The surface this nanobody covered was built around a few exposed strands, with a helix on one side and the target's N-terminal tail and several loops around them. The target was a Lar family restriction alleviation protein from Aeromonas.

Target sequence: MQHEPINHCPFCAGVGVAFTKDDQTGGPFNAAYLAASEDGVCVTAFVFCHECGAKGPPVEDEVYLAEQVPELEVEAVRLWNGRNADRR

Starting nanobody: QVQLVESGGGLVQPGGSLRLSCAASGISIEYASAGWYRQAPGKQRELVARSHVYLPPYYADSVKGRFTISRDNDKSTVYLQMNSLKPEDTAVYYCNIVPLAEESDRIIDSWGQGTQVTVSS

Predicted structure:
């Protein structure tokens, strides 16, 4: 599966990175904890700029398989890039 | 201090292979985005490949199917396996590592030295 490159930050030109938060812990999603869980995990995926902290639109879902997280991050990247593309 | 050291470049004939390494000291790359860029003389630096924590790897169209990015978190090292090399792949290759934390240190920039890859017959 190929995704778009993450566009540079529209505010500071820094590198954007994709991040998936475990909504219960507030920390990074951990696939090993999902594998041990009987229930799904509520997560929020988004792109943010490491330099200035700008965040793209969130993608929220409940995931039951770790393979779902890459799909959420692909969508988060699309939303981040689409926000920048609207300014062409 | 965090340091990035690129290595593994060299002179190869077309169709050859090279494996680049980027050793990061002073930082764990387990939760980091890692990328390989290249810059040929007179051209802008371009992203070649990026390894994410959860996203699938990204590859520029010009290298898709020939290059593979990978990492070894225990060694804090990022690799670029380059197969079926072409003269147009000739460039200085640089690595870039970005920690995945909302509050974090500045981006680690390795554009200083890089490792030269030359593909010629």
């Amino acid at each position: 599966m190929q995704h778009e490159p993450i566009n540079h930050c529209p505010f500071c030109a820094g590198v954007g990175v994709a991040f998936t938060k475990d909504d219960q812990t507030g920390g990074p999603f951990n696939a090993a904890y999902l594998a041990a869980s009987e229930d799904g995990v509520c997560v929020t995926a988004f792109v943010f700029c490491h330099e200035c902290g700008a965040k793209g639109p969130p993608v929220e879902d409940e995931v039951y398989l770790a393979e779902q997280v890459p799909e959420l991050e692909v969508e988060a990247v699309r939303l981040w890039n689409g926000r920048n593309a609207d300014r062409r | 201090q965090v340091q990035l050291v690129e290595s593994g470049g060299g002179l190869v004939q077309p169709g050859g292979s090279l494996r680049l390494s980027c050793a990061a000291s002073g930082i764990s790359i387990e939760y980091a985005s890692a990328g390989w860029y290249r810059q040929a003389p007179g051209k802008q630096r371009e992203l070649v490949a990026r390894s994410h924590v959860y996203l699938p790897p990204y590859y520029a169209d010009s290298v898709k199917g020939r290059f593979t990015i990978s990492r070894d978190n225990d060694k804090s090292t990022v690799y670029l396996q380059m197969n079926s090399l072409k003269p147009e792949d000739t460039a200085v290759y640089y690595c870039n590592i970005v920690p995945l934390a909302e509050e974090s240190d500045r981006i680690i920039d390795s554009w200083g030295q890089g490792t030269q890859v030359t593909v010629s017959s």

The binder's CDR2 loop lay against the target's tail (Met1 to Ile6) and helix (Val69, Glu73, Val74), while CDR3 reached across target Val17, Phe19 and His50. Residues are numbered sequentially along each chain, without an antibody scheme, and all substitutions were in the binder. Every structure, and every verdict on whether binding rose, fell or held, came from computation rather than measurement. Each variant was built from the best design so far, the incumbent, and compared with it.

The first variant combined Y31N, S33Y, L55W and P56E. In CDR1, Tyr31 and Ser33 had only grazed the target, whereas Leu55 had rested on target His3, Ala18, Glu73 and Val74, and Pro56 on Met1 and His3. The set was predicted to be very harmful. No reliable pose emerged, so the loss could not be traced to any one change.

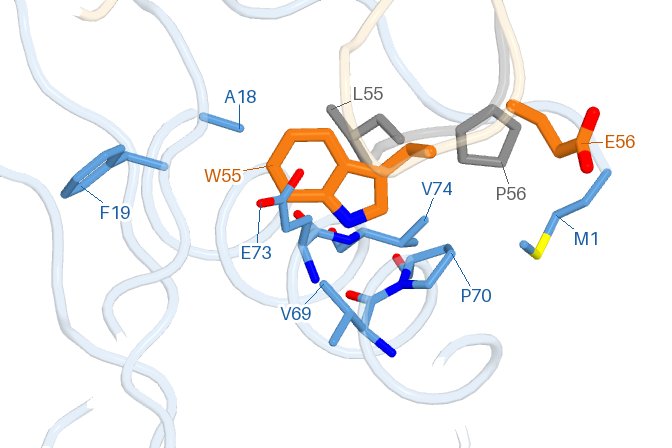
L55W and P56E are laid onto the earlier pose near target Met1, Ala18 and Glu73, with old side chains gray, new ones orange and target residues blue. Throughout, dashed lines are the polar contacts of just the one model drawn; only those that persist from model to model count as bonds in the text.

L55V shortened the same leucine, and P57F replaced a CDR2 proline that had brushed target Gln2. This variant scored far below the incumbent and could not be placed with confidence. Valine may have fitted poorly between the tail and helix, or the loop may have needed the proline's stiffness.

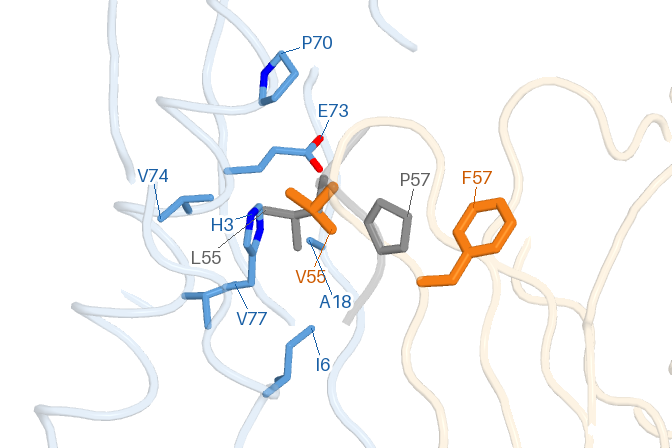
L55V and P57F are shown with target His3, Ile6, Glu73 and Val74.

P56T and Y58E both faced the target's tail, where binder Pro56 had made a backbone hydrogen bond to His3 and binder Tyr58 had leaned on Pro5. The pair was predicted to be helpful and was carried forward. Thr56 kept that bond and added hydrogen bonds to the backbone of target Met1, while Glu58 lay against target His3 and Ile6 and bonded to the Ile6 backbone. Together they probably secured the tail through its exposed main chain.

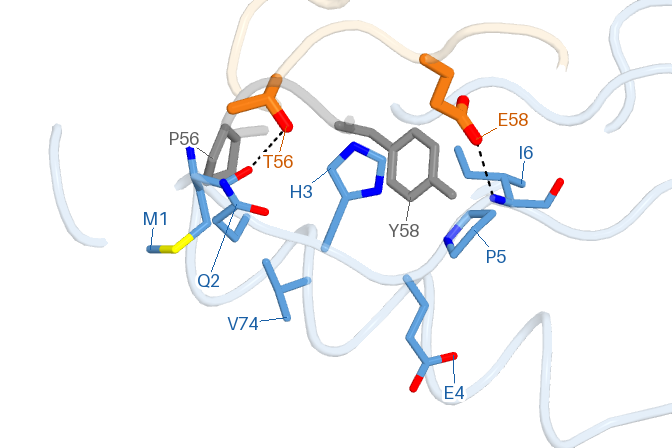
P56T and Y58E appear beside the target's tail, Met1 to Ile6.

L55D put a charge where leucine had contacted target His3 and Glu73, and P99V changed a CDR3 residue at the edge of target Phe19. The result was a poorer predicted binder. Asp55 kept the histidine contact but lost the glutamate, plausibly through repulsion between like charges, and Val99 made no firmer contact than proline had.

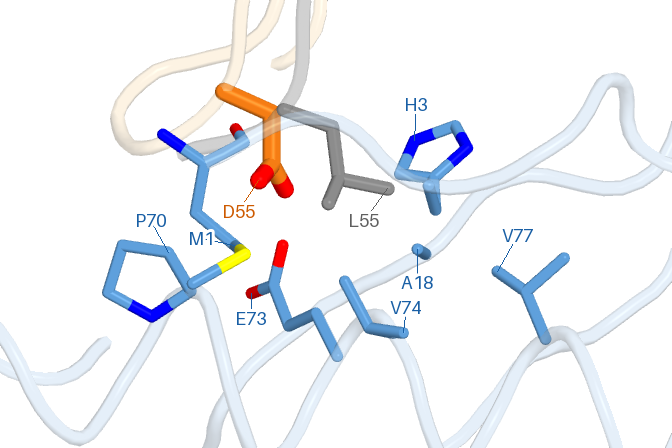
L55D is shown among target His3, Ala18 and Glu73.

Next came A34M, at a CDR1 position with no lasting target contact, and H52Q, where histidine had skimmed target His3, Ile6 and Ala18. This variant scored above the incumbent and replaced it. Gln52 formed a hydrogen bond to target His3, and Met34 stayed out of the interface. The bond was the visible explanation, though an effect of methionine within the nanobody could not be excluded.

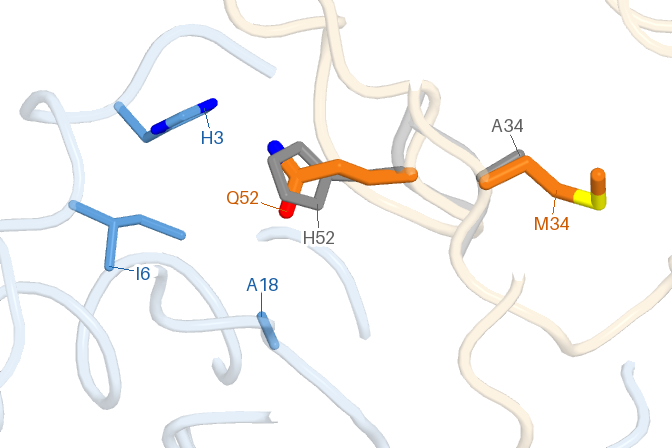
H52Q and A34M are drawn with target His3, Ile6 and Ala18.

Q52K replaced that hydrogen-bonding glutamine, while L55I rearranged the leucine lying on target His3 and Glu73. By the model, the variant was much less likely to bind, and it had no dependable pose. Either lysine's charge or isoleucine's branch close to the backbone could have upset the fit.

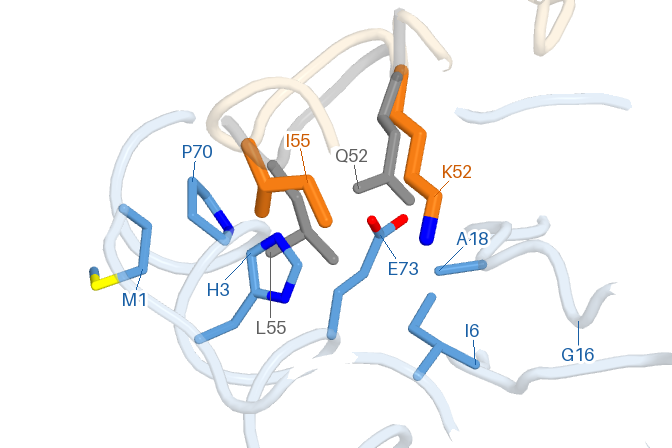
L55I and Q52K are laid onto the earlier pose near target His3, Ala18 and Glu73.

L55W returned at the same site, now with E103D, which shortened a CDR3 glutamate in faint contact with target Gly26. The pair scored far below the incumbent. Trp55 reached target Ile6, Ala18, Glu73, Val74 and Val77, but hydrogen bonds from binder Tyr31, Gln52 and Tyr54 to target Asn30, His3 and Phe29 disappeared. Although other bonds formed, the large ring seemed to have won its contacts by displacing its neighbors.

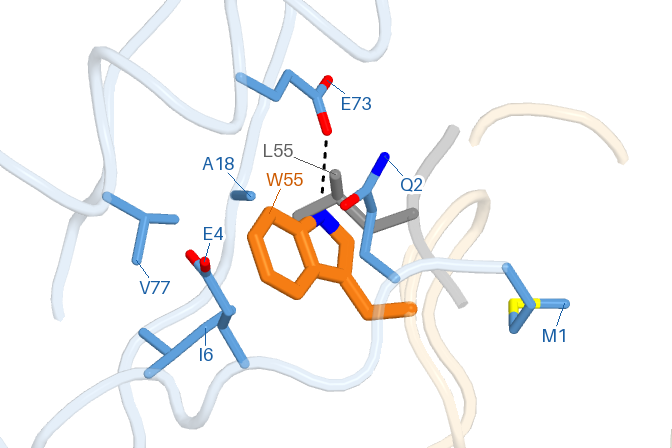
L55W is shown with target Ile6, Ala18, Glu73 and Val77.

R50I and Y54V shrank two CDR2 side chains. Binder Arg50 had lain on target Val17, and Tyr54 had spanned target Phe29, Val69, Pro70 and Glu73, with a hydrogen bond to the Phe29 backbone. This was a far poorer predicted binder, and it sat in a different pose. Ile50 hardly reached Val17, and Val54 no longer met Phe29, suggesting that the shorter side chains could not hold the original arrangement.

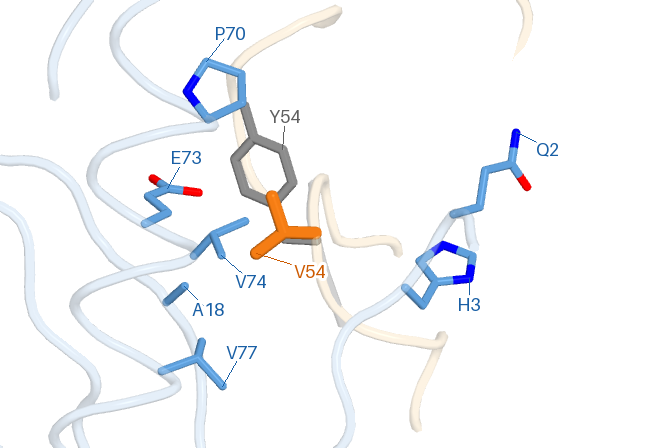
Y54V appears near target Pro70, Glu73 and Val74, with the old binder laid onto the new pose.

T56E changed the threonine bonded to target Met1 and His3, and P99T changed the proline that had grazed target Phe19. The variant was more likely to bind, by the model, and became the incumbent. Glu56 bonded through its backbone to Met1 and His3 and also contacted target Gln2. Thr99 settled against Phe19, and binder Asp109 against target His50. Closer packing by either loop could have accounted for the gain.

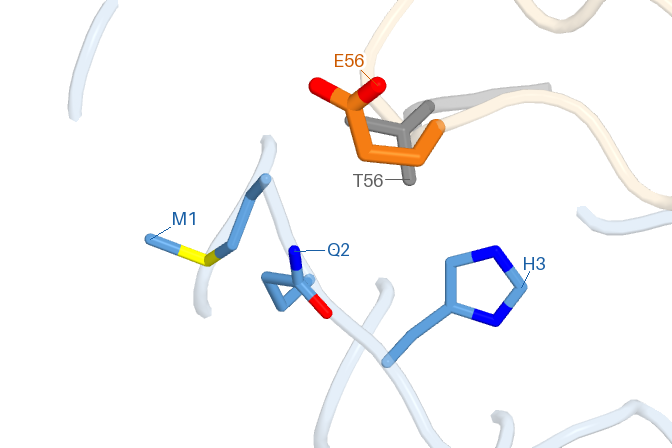
T56E is drawn beside target Met1, Gln2 and His3.

E58L, V98Q, T99I and I107L arrived together. Glu58 had bonded to the backbone of target Ile6, while the three CDR3 residues had between them covered target Phe19, Phe48 and His50. The combination was predicted to be strongly harmful. Leu58 stayed on the tail but lost the hydrogen bond, and Ile99 fell out of contact. Gln98 bonded to His50 but left Phe48, and Leu107 added Phe19. The lost backbone bond and a polar group on a greasy patch were both plausible costs.

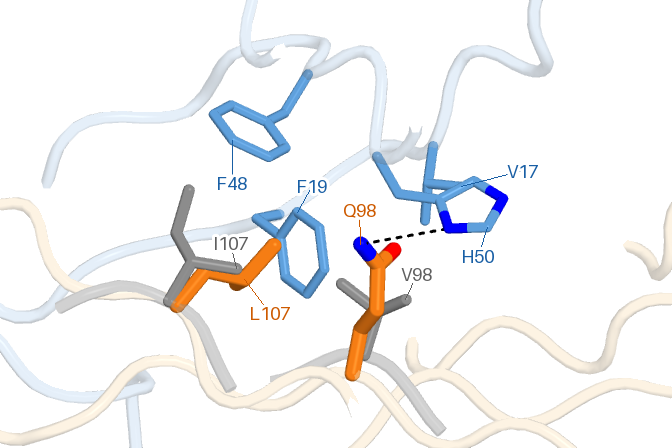
V98Q and I107L are shown with target Val17, Phe19, Phe48 and His50.

V98L enlarged the valine on target Phe48 and His50, and D109L replaced an aspartate hydrogen-bonded to that histidine. The variant scored below the incumbent. Leu98 met target Val17, Phe19 and His50, but binder Thr99 lost its Phe19 contact, and Leu109 only skimmed His50. Taking a polar partner from the histidine may have outweighed the added packing.

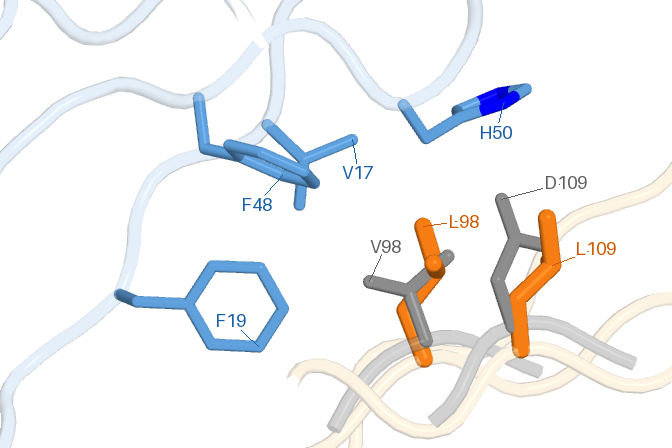
V98L and D109L appear with target Val17, Phe19, Phe48 and His50.

Another variant carried Y31L, R50H, Y54L and D109N. Binder Tyr31, Tyr54 and Asp109 had hydrogen-bonded to target Asn30, Phe29 and His50, respectively, and Arg50 had covered target Val17. It was a much poorer predicted binder. Both leucines kept some packing but could not make the tyrosines' bonds, and Leu54 lost target Phe29 and Pro70. The new histidine stayed on Val17, and Asn109 bonded to the backbone of target His50. Shorter reach at position 54 was again a likely contributor.

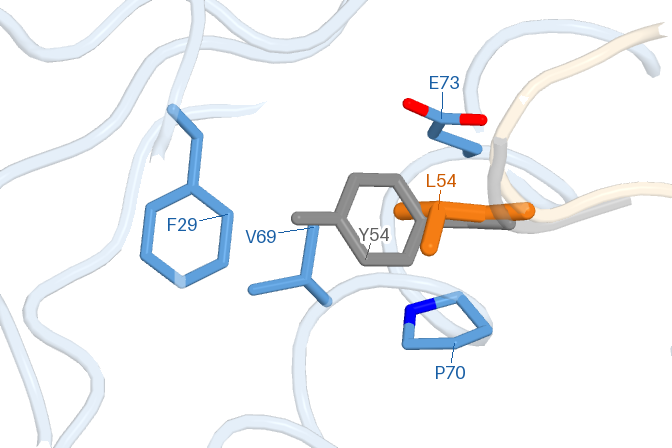
Y54L is drawn with target Phe29, Val69, Pro70 and Glu73.

S33N altered a serine that by then rested on target Phe19, and E56Y replaced the glutamate running along target Met1 to His3. The pair was predicted to be harmful. Asn33 added target Val17, but binder Leu100 came away from Phe19. Tyr56 still touched the tail but had neither backbone hydrogen bond, which may have loosened the grip there.

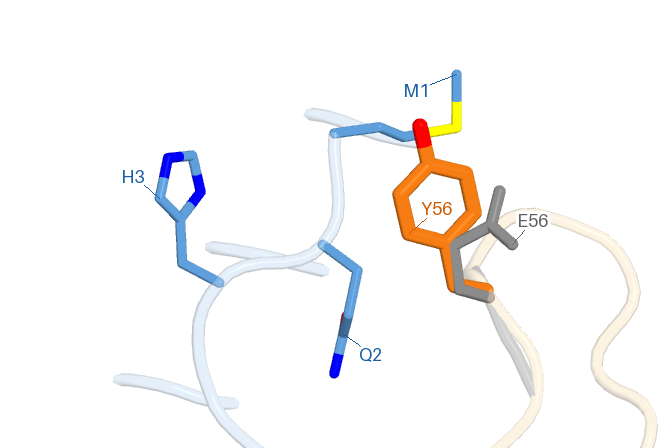
E56Y is shown beside target Met1, Gln2 and His3.

A32S changed an alanine in slight contact with target Phe19, and R50G removed the side chain lying on target Val17. By the model, this variant was less likely to bind. Neither new residue held a contact, and binder Gln52 lost its bond to target His3. Arginine's long hydrocarbon stem had probably given Val17 a cover that glycine could not.

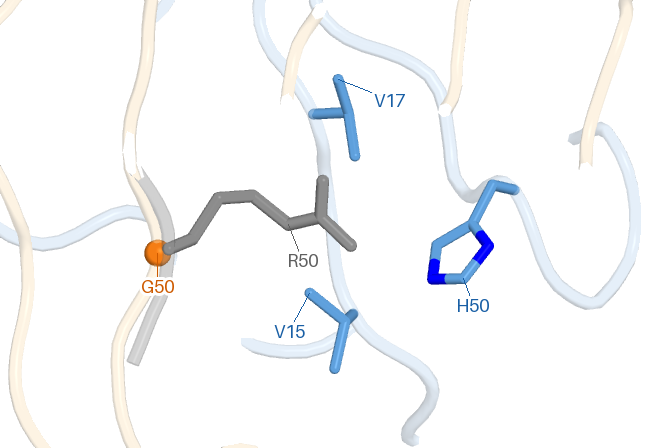
R50G appears with target Val15, Val17 and His50.

Y31F, E56R, L100R and I107F involved all three CDRs. Tyr31 had touched target Pro28 and Asn30, and Glu56 the tail. Leu100 had met target Phe19, Lys21 and Gly27, and Ile107 target Phe48. This was a better predicted binder, and all four were kept. Phe107 spread across target Phe19, Phe46 and Phe48, while Arg100 stayed on Phe19 and bonded to the backbone of target Gly26. Phe31 kept its packing without the hydrogen bond, Arg56 retained only the backbone bond to target His3, and Gln52 lost its own bond there. Fuller coverage of the aromatic patch and nearby loop may have more than repaid those losses.

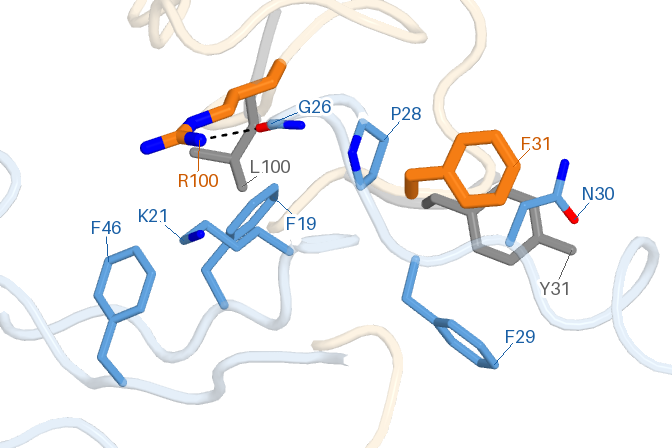
L100R and Y31F are drawn with target Phe19, Gly26, Pro28 and Asn30.

R100Y replaced the arginine on target Phe19 and Gly26, and E103Q neutralized a glutamate resting on target Thr25. The variant scored below the incumbent. Tyr100 contacted target Phe19, Lys21 and Phe46 and bonded to Lys55, and Gln103 made a backbone bond with Thr25. However, the Gly26 contacts vanished and binder Phe107 lost Phe19, perhaps because the two binder rings competed for the same space.

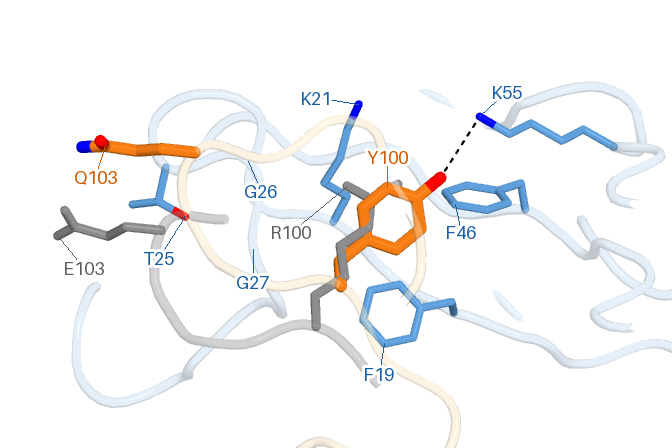
R100Y and E103Q are shown with target Phe19, Lys21, Thr25 and Lys55.

The best design overall therefore carried Y31F, A34M, H52Q, P56R, Y58E, P99T, L100R and I107F. It was a far better predicted binder than the start, with a confidently modelled interface.

Final sequence: QVQLVESGGGLVQPGGSLRLSCAASGISIEFASMGWYRQAPGKQRELVARSQVYLRPEYADSVKGRFTISRDNDKSTVYLQMNSLKPEDTAVYYCNIVTRAEESDRFIDSWGQGTQVTVSS

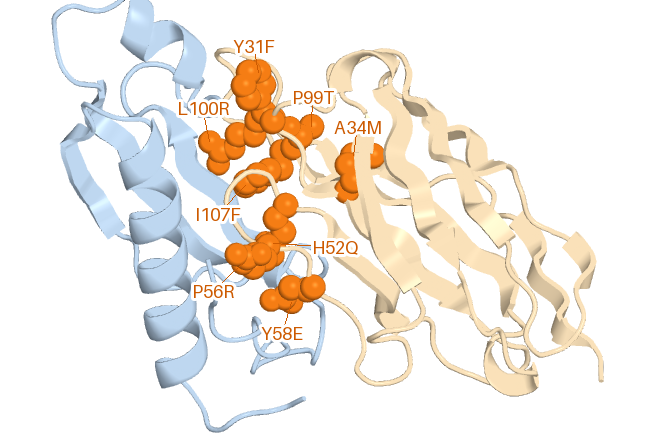
The whole final complex has the target in pale blue and the binder in pale orange, with side chains that differ from the start as orange spheres.

Because substitutions always came in groups, the lessons for single positions are inferences. Along the target's tail, the predictions favored hydrogen bonds to the main chain, from binder Glu58 and from the backbone at position 56. Threonine, glutamate and arginine all appeared at 56 in improved designs, so backbone placement seemed to matter more than charge. Against the helix, the predictions favored keeping binder Tyr54 and Leu55, and over target Val17, the long side chain of Arg50.

In CDR3, they favored a small hydrophobic Val98 and an aromatic Phe107 on the target's phenylalanine patch, flanked by polar partners: Arg100 for the backbone of target Gly26 and Asp109 for target His50. The changes to avoid, by the model, were shrinking binder positions 50 or 54, altering the size, branching or charge of Leu55, and putting leucine in place of the hydrogen-bonding acids at 58 and 109.